The target was a RICIN domain-containing protein from Actinomycetes, possibly just one domain of it: MAAGVLVYSHASGGRCVDIVGDKGKDGSPLEIWDCNGHNWQKWDFRSDGTARSMGLCMDIAWASTENGAVIQLAKCNGGWAQKFKVNSSHDLVNTAIGKCVDVKDTGTANGTRLQLWTCNGQDNQKWSKR

The starting binder was a nanobody, numbered sequentially here rather than by an antibody scheme: QVQLVESGGGSVQAGGSLRLSCAASGSTFSENVFGWYRQAPGKQRELVAAIDIYGDTKYADFVKGRFTISRDNAKNTVYLQMNSLKPEDTAVYYCKAIDVYGRTAEGPGLYWGQGTQVTVSS

The site lay in the target's loops, around two tryptophans, W62 and W80. The binder's CDR2 rested against W62, while CDR3 ran past W80, reaching target A63, N77 to G79, A96 and I97. Nothing was measured in the lab: every structure and effect came from a prediction. Each mutant was built on, and compared with, the best design so far, the parent sequence.

The first mutant combined A to L at position 105 with L to D at position 110, both in CDR3. The alanine had no steady contact, and the leucine grazed target T65. The predicted call was that binding went down. The model could not place this binder reliably, so blame could not be divided between the added bulk and the added charge.

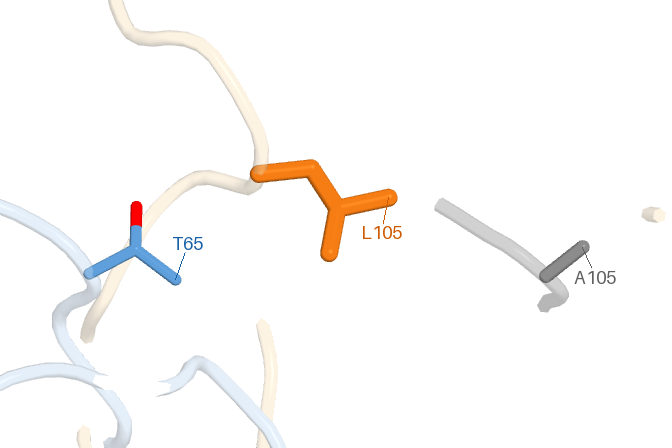
A to L at position 105, overlaid on the parent pose near target T65, with the old side chain gray, the new one orange and target residues blue. Each close-up shows one of several predicted models, with close polar atoms joined by dashes; the text counts only contacts that most of the models share.

Next came I to L at position 53, which brushed target N77, and D to T at position 99, which hydrogen-bonded to target W80 through backbone. Affinity seemed lower than the parent's in the prediction. No trustworthy pose emerged. Threonine, being beta-branched, may have disturbed the loop conformation behind that bond, though the other replacement could equally have been responsible.

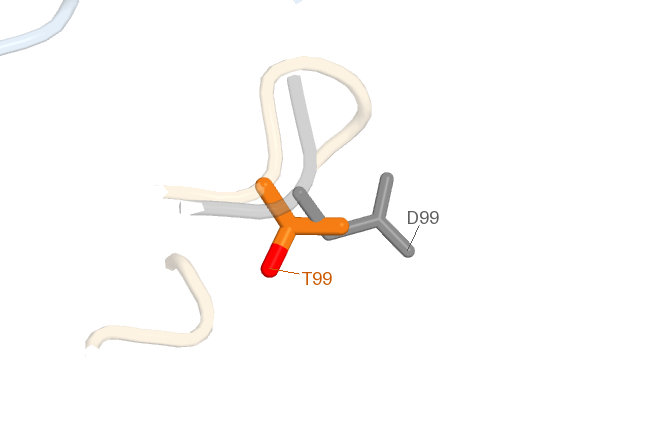
D to T at position 99, with no target residue close enough to draw.

I to A at position 51 was paired with P to F at position 108. The isoleucine lay at the fringe of target W62, and the proline sat against target W80 and I97. This mutant was predicted to bind less avidly than the parent. Its placement was uncertain. Proline both supplies a compact nonpolar surface and restrains a loop, and phenylalanine may have suited neither role.

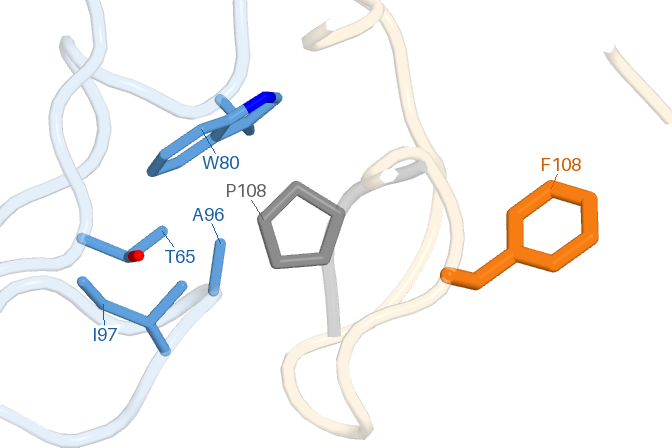
P to F at position 108, with target T65, W80, A96 and I97.

V to N at position 100 was made alone. The valine was hydrogen-bonded to target W80, including main chain to main chain. As a result, predicted affinity was lost. The complex no longer modelled convincingly. Asparagine has the same backbone groups, so I suspect that valine's shape or greasiness helped to hold them in position.

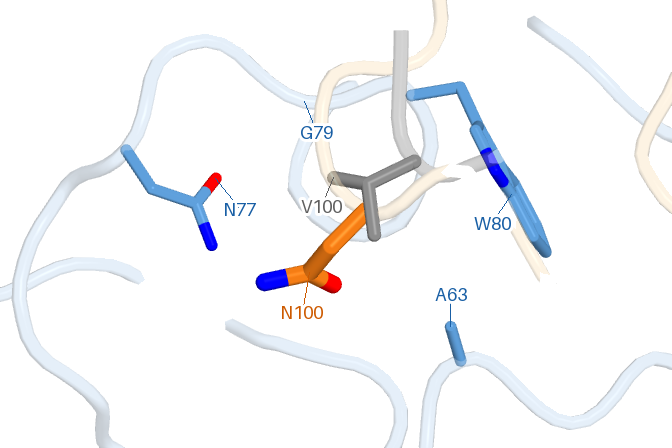
V to N at position 100, with target A63, N77, G79 and W80.

K to E at position 58 reversed the charge of a CDR2 residue lying against target W62. The prediction made this a looser binder. It had no dependable pose. Lysine can lay its methylenes along an indole and offer its positive charge to the ring, whereas a shorter, negative glutamate would plausibly be a poorer partner.

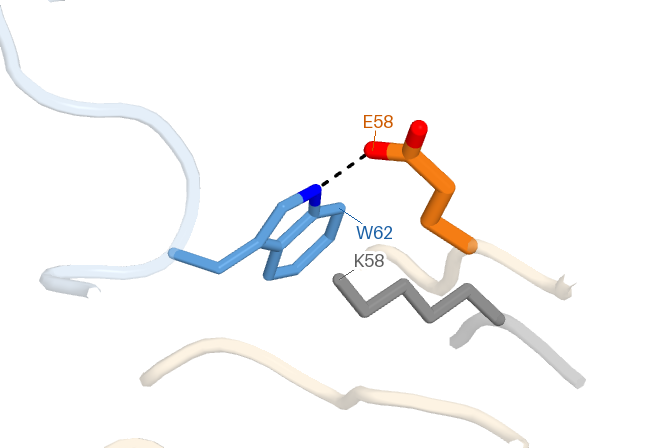
K to E at position 58, beside target W62.

I to R at position 51, at the edge of target W62, came with I to F at position 98, which nestled against target A63 and W80. The computed verdict was weaker binding. The model settled on no clear arrangement. A charge at a normally inward-facing position could have been responsible, as could a ring too large for the space at 98.

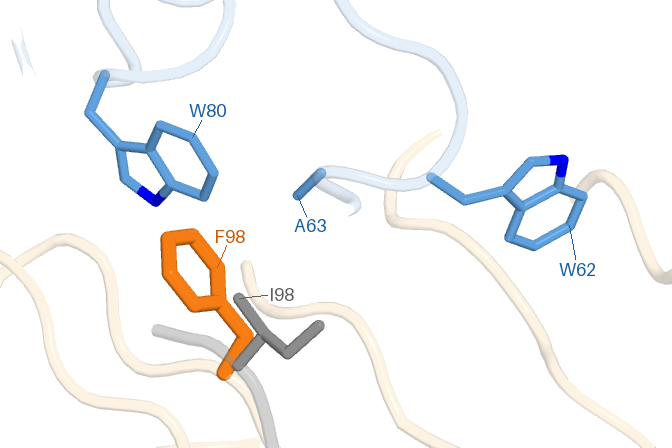
I to F at position 98, overlaid on the parent pose, with target W62, A63 and W80.

D to A at position 52 removed a carboxylate resting on target W62, and I to L at position 98 rebranched the side chain against target A63 and W80. Modelled affinity appeared lower than the parent's. The docking was again unreliable. Either the smaller contact with W62 or the altered shape at 98 might have accounted for it.

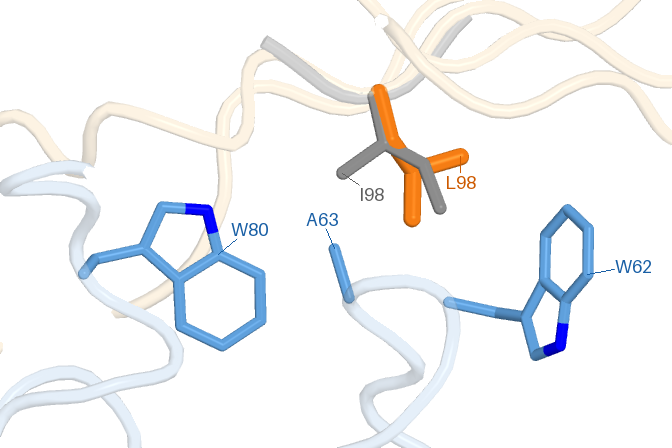
I to L at position 98, overlaid on the parent pose, with target W62, A63 and W80.

D to N at position 52, against target W62, was combined with E to N at position 106, a CDR3 residue with no persistent contact. This mutant was expected to bind more avidly, and it became the parent sequence. Binder N52 still lay on W62, and N106 stayed free. A neutral amide may suit an electron-rich indole better than a carboxylate does, but both replacements removed a negative charge, and neither could be credited alone.

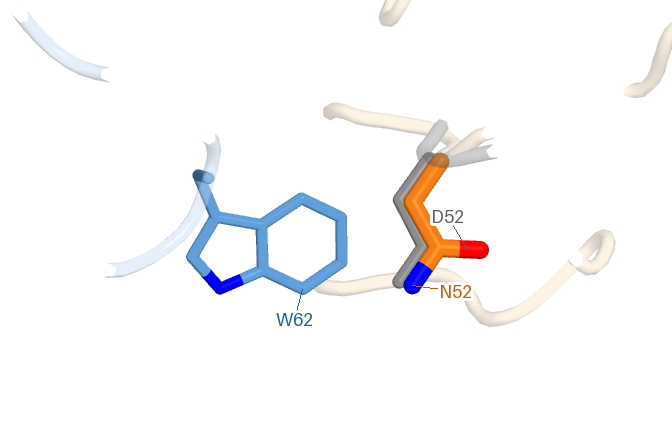
D to N at position 52, beside target W62.

T to V at position 57, which skimmed target W62, accompanied I to F at position 98, where the isoleucine now leaned on target A63. A large amount of predicted affinity was lost. No credible pose remained. Phenylalanine at 98 had now featured in two losing mutants, which suggested crowding, although it was never tested alone.

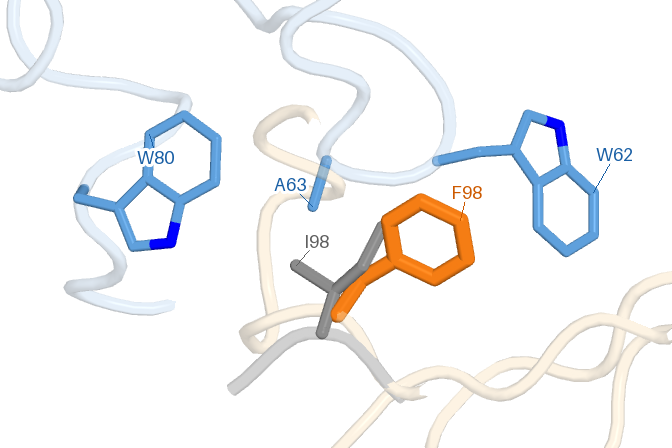
I to F at position 98, overlaid on the parent pose, with target W62, A63 and W80.

A to L at position 50 enlarged a side chain touching target W62. Alongside it came Y to F at position 101, where the tyrosine covered target G78 and G79 and hydrogen-bonded to the backbone of N77. The pair made a tighter binder in the prediction, and both were carried forward. Binder L50 met W62, and F101 kept the glycine contacts without the hydrogen bond. That bond was evidently dispensable in this combination, and leucine may have covered more of the indole, but the contributions were not separated.

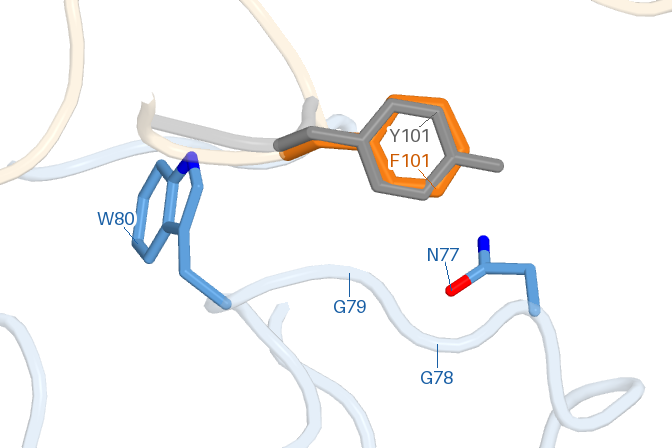
Y to F at position 101, with target N77, G78, G79 and W80.

The next mutant had I to L at position 51, marginal to target W62, and F to L at position 101, over the two target glycines. Predicted binding went down. Binder L51 remained peripheral, and L101 only brushed target N77, G78 and G79, although binder D56 gained a contact with W62. Glycines leave their backbone exposed, and a flat ring probably covered it better than a branched side chain could.

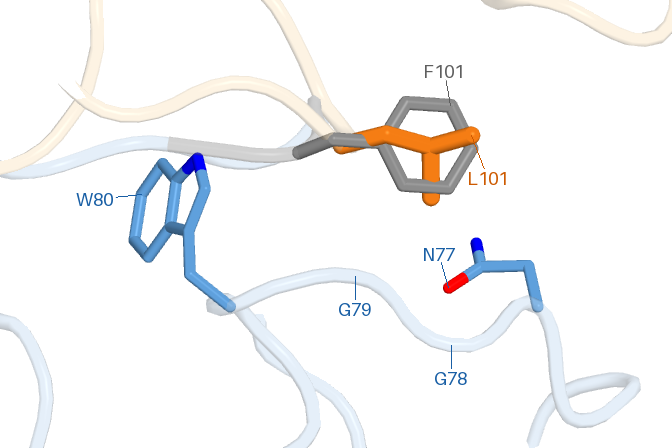
F to L at position 101, with target N77, G78, G79 and W80.

V to M at position 33, in CDR1, was paired with G to A at position 102. The valine lightly touched target W62 and A63, and the glycine target W80. Computed affinity seemed far below the parent's. The binder could not be positioned with confidence. Such light contacts did not explain the drop; perhaps methionine crowded the interface, or CDR3 needed glycine to turn.

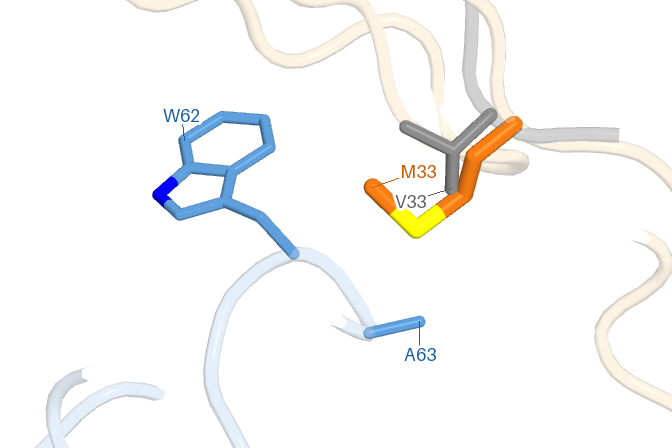
V to M at position 33, with target W62 and A63.

G to Y at position 102, at the margin of target W80, came with L to Y at position 110, which now rested on target T65. This mutant was predicted to bind much less avidly. It lacked a well-defined pose. Both mutants that replaced the glycine had fallen steeply, consistent with a backbone requirement, though neither isolated it.

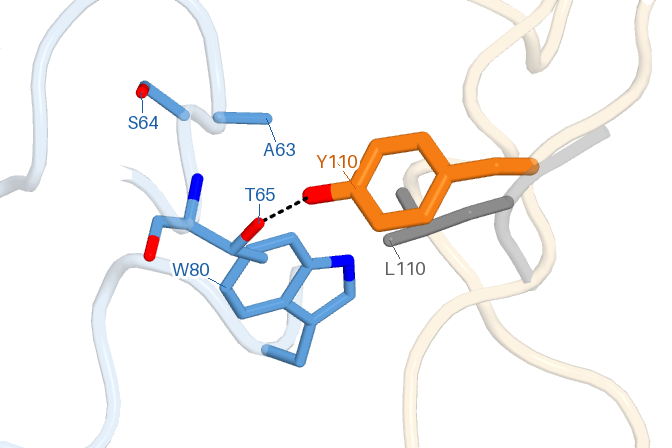
L to Y at position 110, with target A63, S64, T65 and W80.

N to D at position 52 restored the original carboxylate beside target W62, while Y to F at position 54 removed the hydroxyl from a ring lying against target K75. Much of the predicted affinity was lost as a result. The pose became doubtful. This fitted a preference for a neutral residue at 52, but the starting design had docked with aspartate there, so the missing hydroxyl may have mattered too.

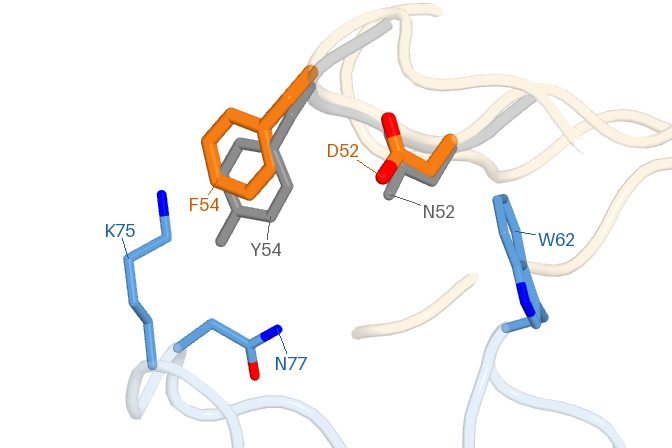
N to D at position 52 and Y to F at position 54, overlaid on the parent pose, with target W62, K75 and N77.

D to I at position 56, on the outskirts of target W62, was joined by P to T at position 108, against target W80 and I97. The model made this a far looser binder. It offered no reliable complex. Neither a large nor a small substitute for the proline had appeared in a winning mutant, hinting that its rigid ring mattered, although each came with another replacement.

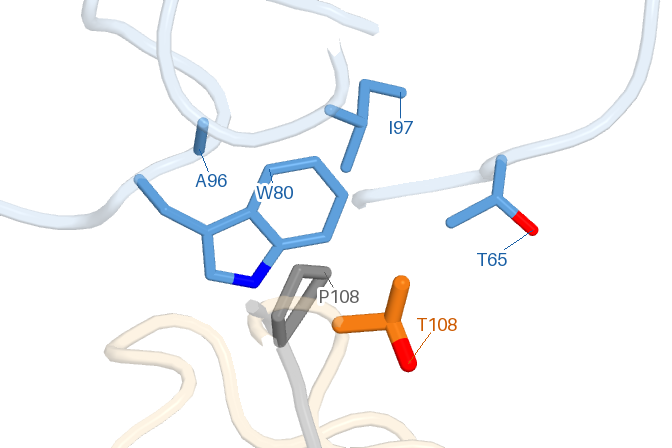
P to T at position 108, with target T65, W80, A96 and I97.

R to V at position 103 was made alone. The arginine had touched target A96 in the starting design but held no steady contact in the parent. The predicted call was that binding went up, and the replacement was kept. Binder V103 now sat against target W80. A short hydrophobic side chain probably settled on the indole more readily than the long, flexible, charged one had.

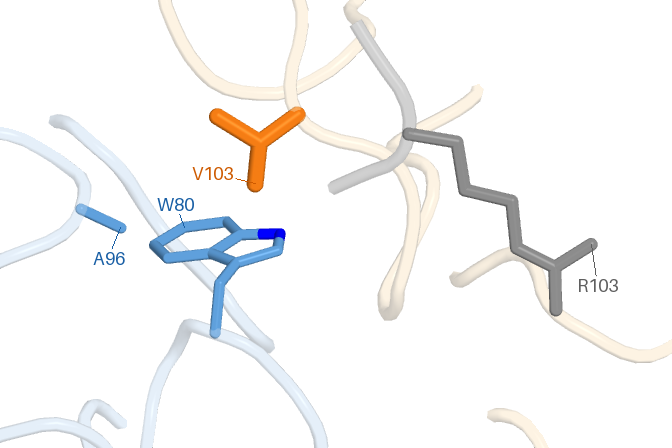
R to V at position 103, with target W80 and A96.

That mutant was the best overall, with a confidently modelled interface and predicted binding far better than the start. It carried L50, N52, F101, V103 and N106: QVQLVESGGGSVQAGGSLRLSCAASGSTFSENVFGWYRQAPGKQRELVALINIYGDTKYADFVKGRFTISRDNAKNTVYLQMNSLKPEDTAVYYCKAIDVFGVTANGPGLYWGQGTQVTVSS

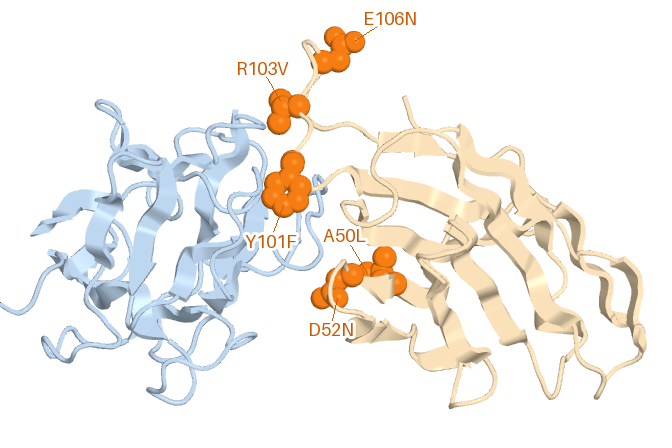
The final complex, with the target pale blue, the binder pale orange and side chains that differ from the start as orange spheres.

The predictions favored a binder that covered both target tryptophans with largely uncharged surfaces. At W62, that meant leucine at binder position 50, a neutral amide at 52 and lysine rather than glutamate at 58, with Y54 nearby on target K75. At W80, it meant keeping the backbone hydrogen bonds of binder D99 and V100, with compact nonpolar residues at 100, 103 and 108. A flat ring at 101 suited target G78 and G79, while binder I98 and L110 covered target A63 and T65.

The predictions argued against acids facing W62, asparagine at 100, aromatic bulk at 98, and replacing the binder's G102 or P108. Only the preferences at 58, 100 and 103 rested on single replacements; the rest were inferred from pairs and deserved more caution.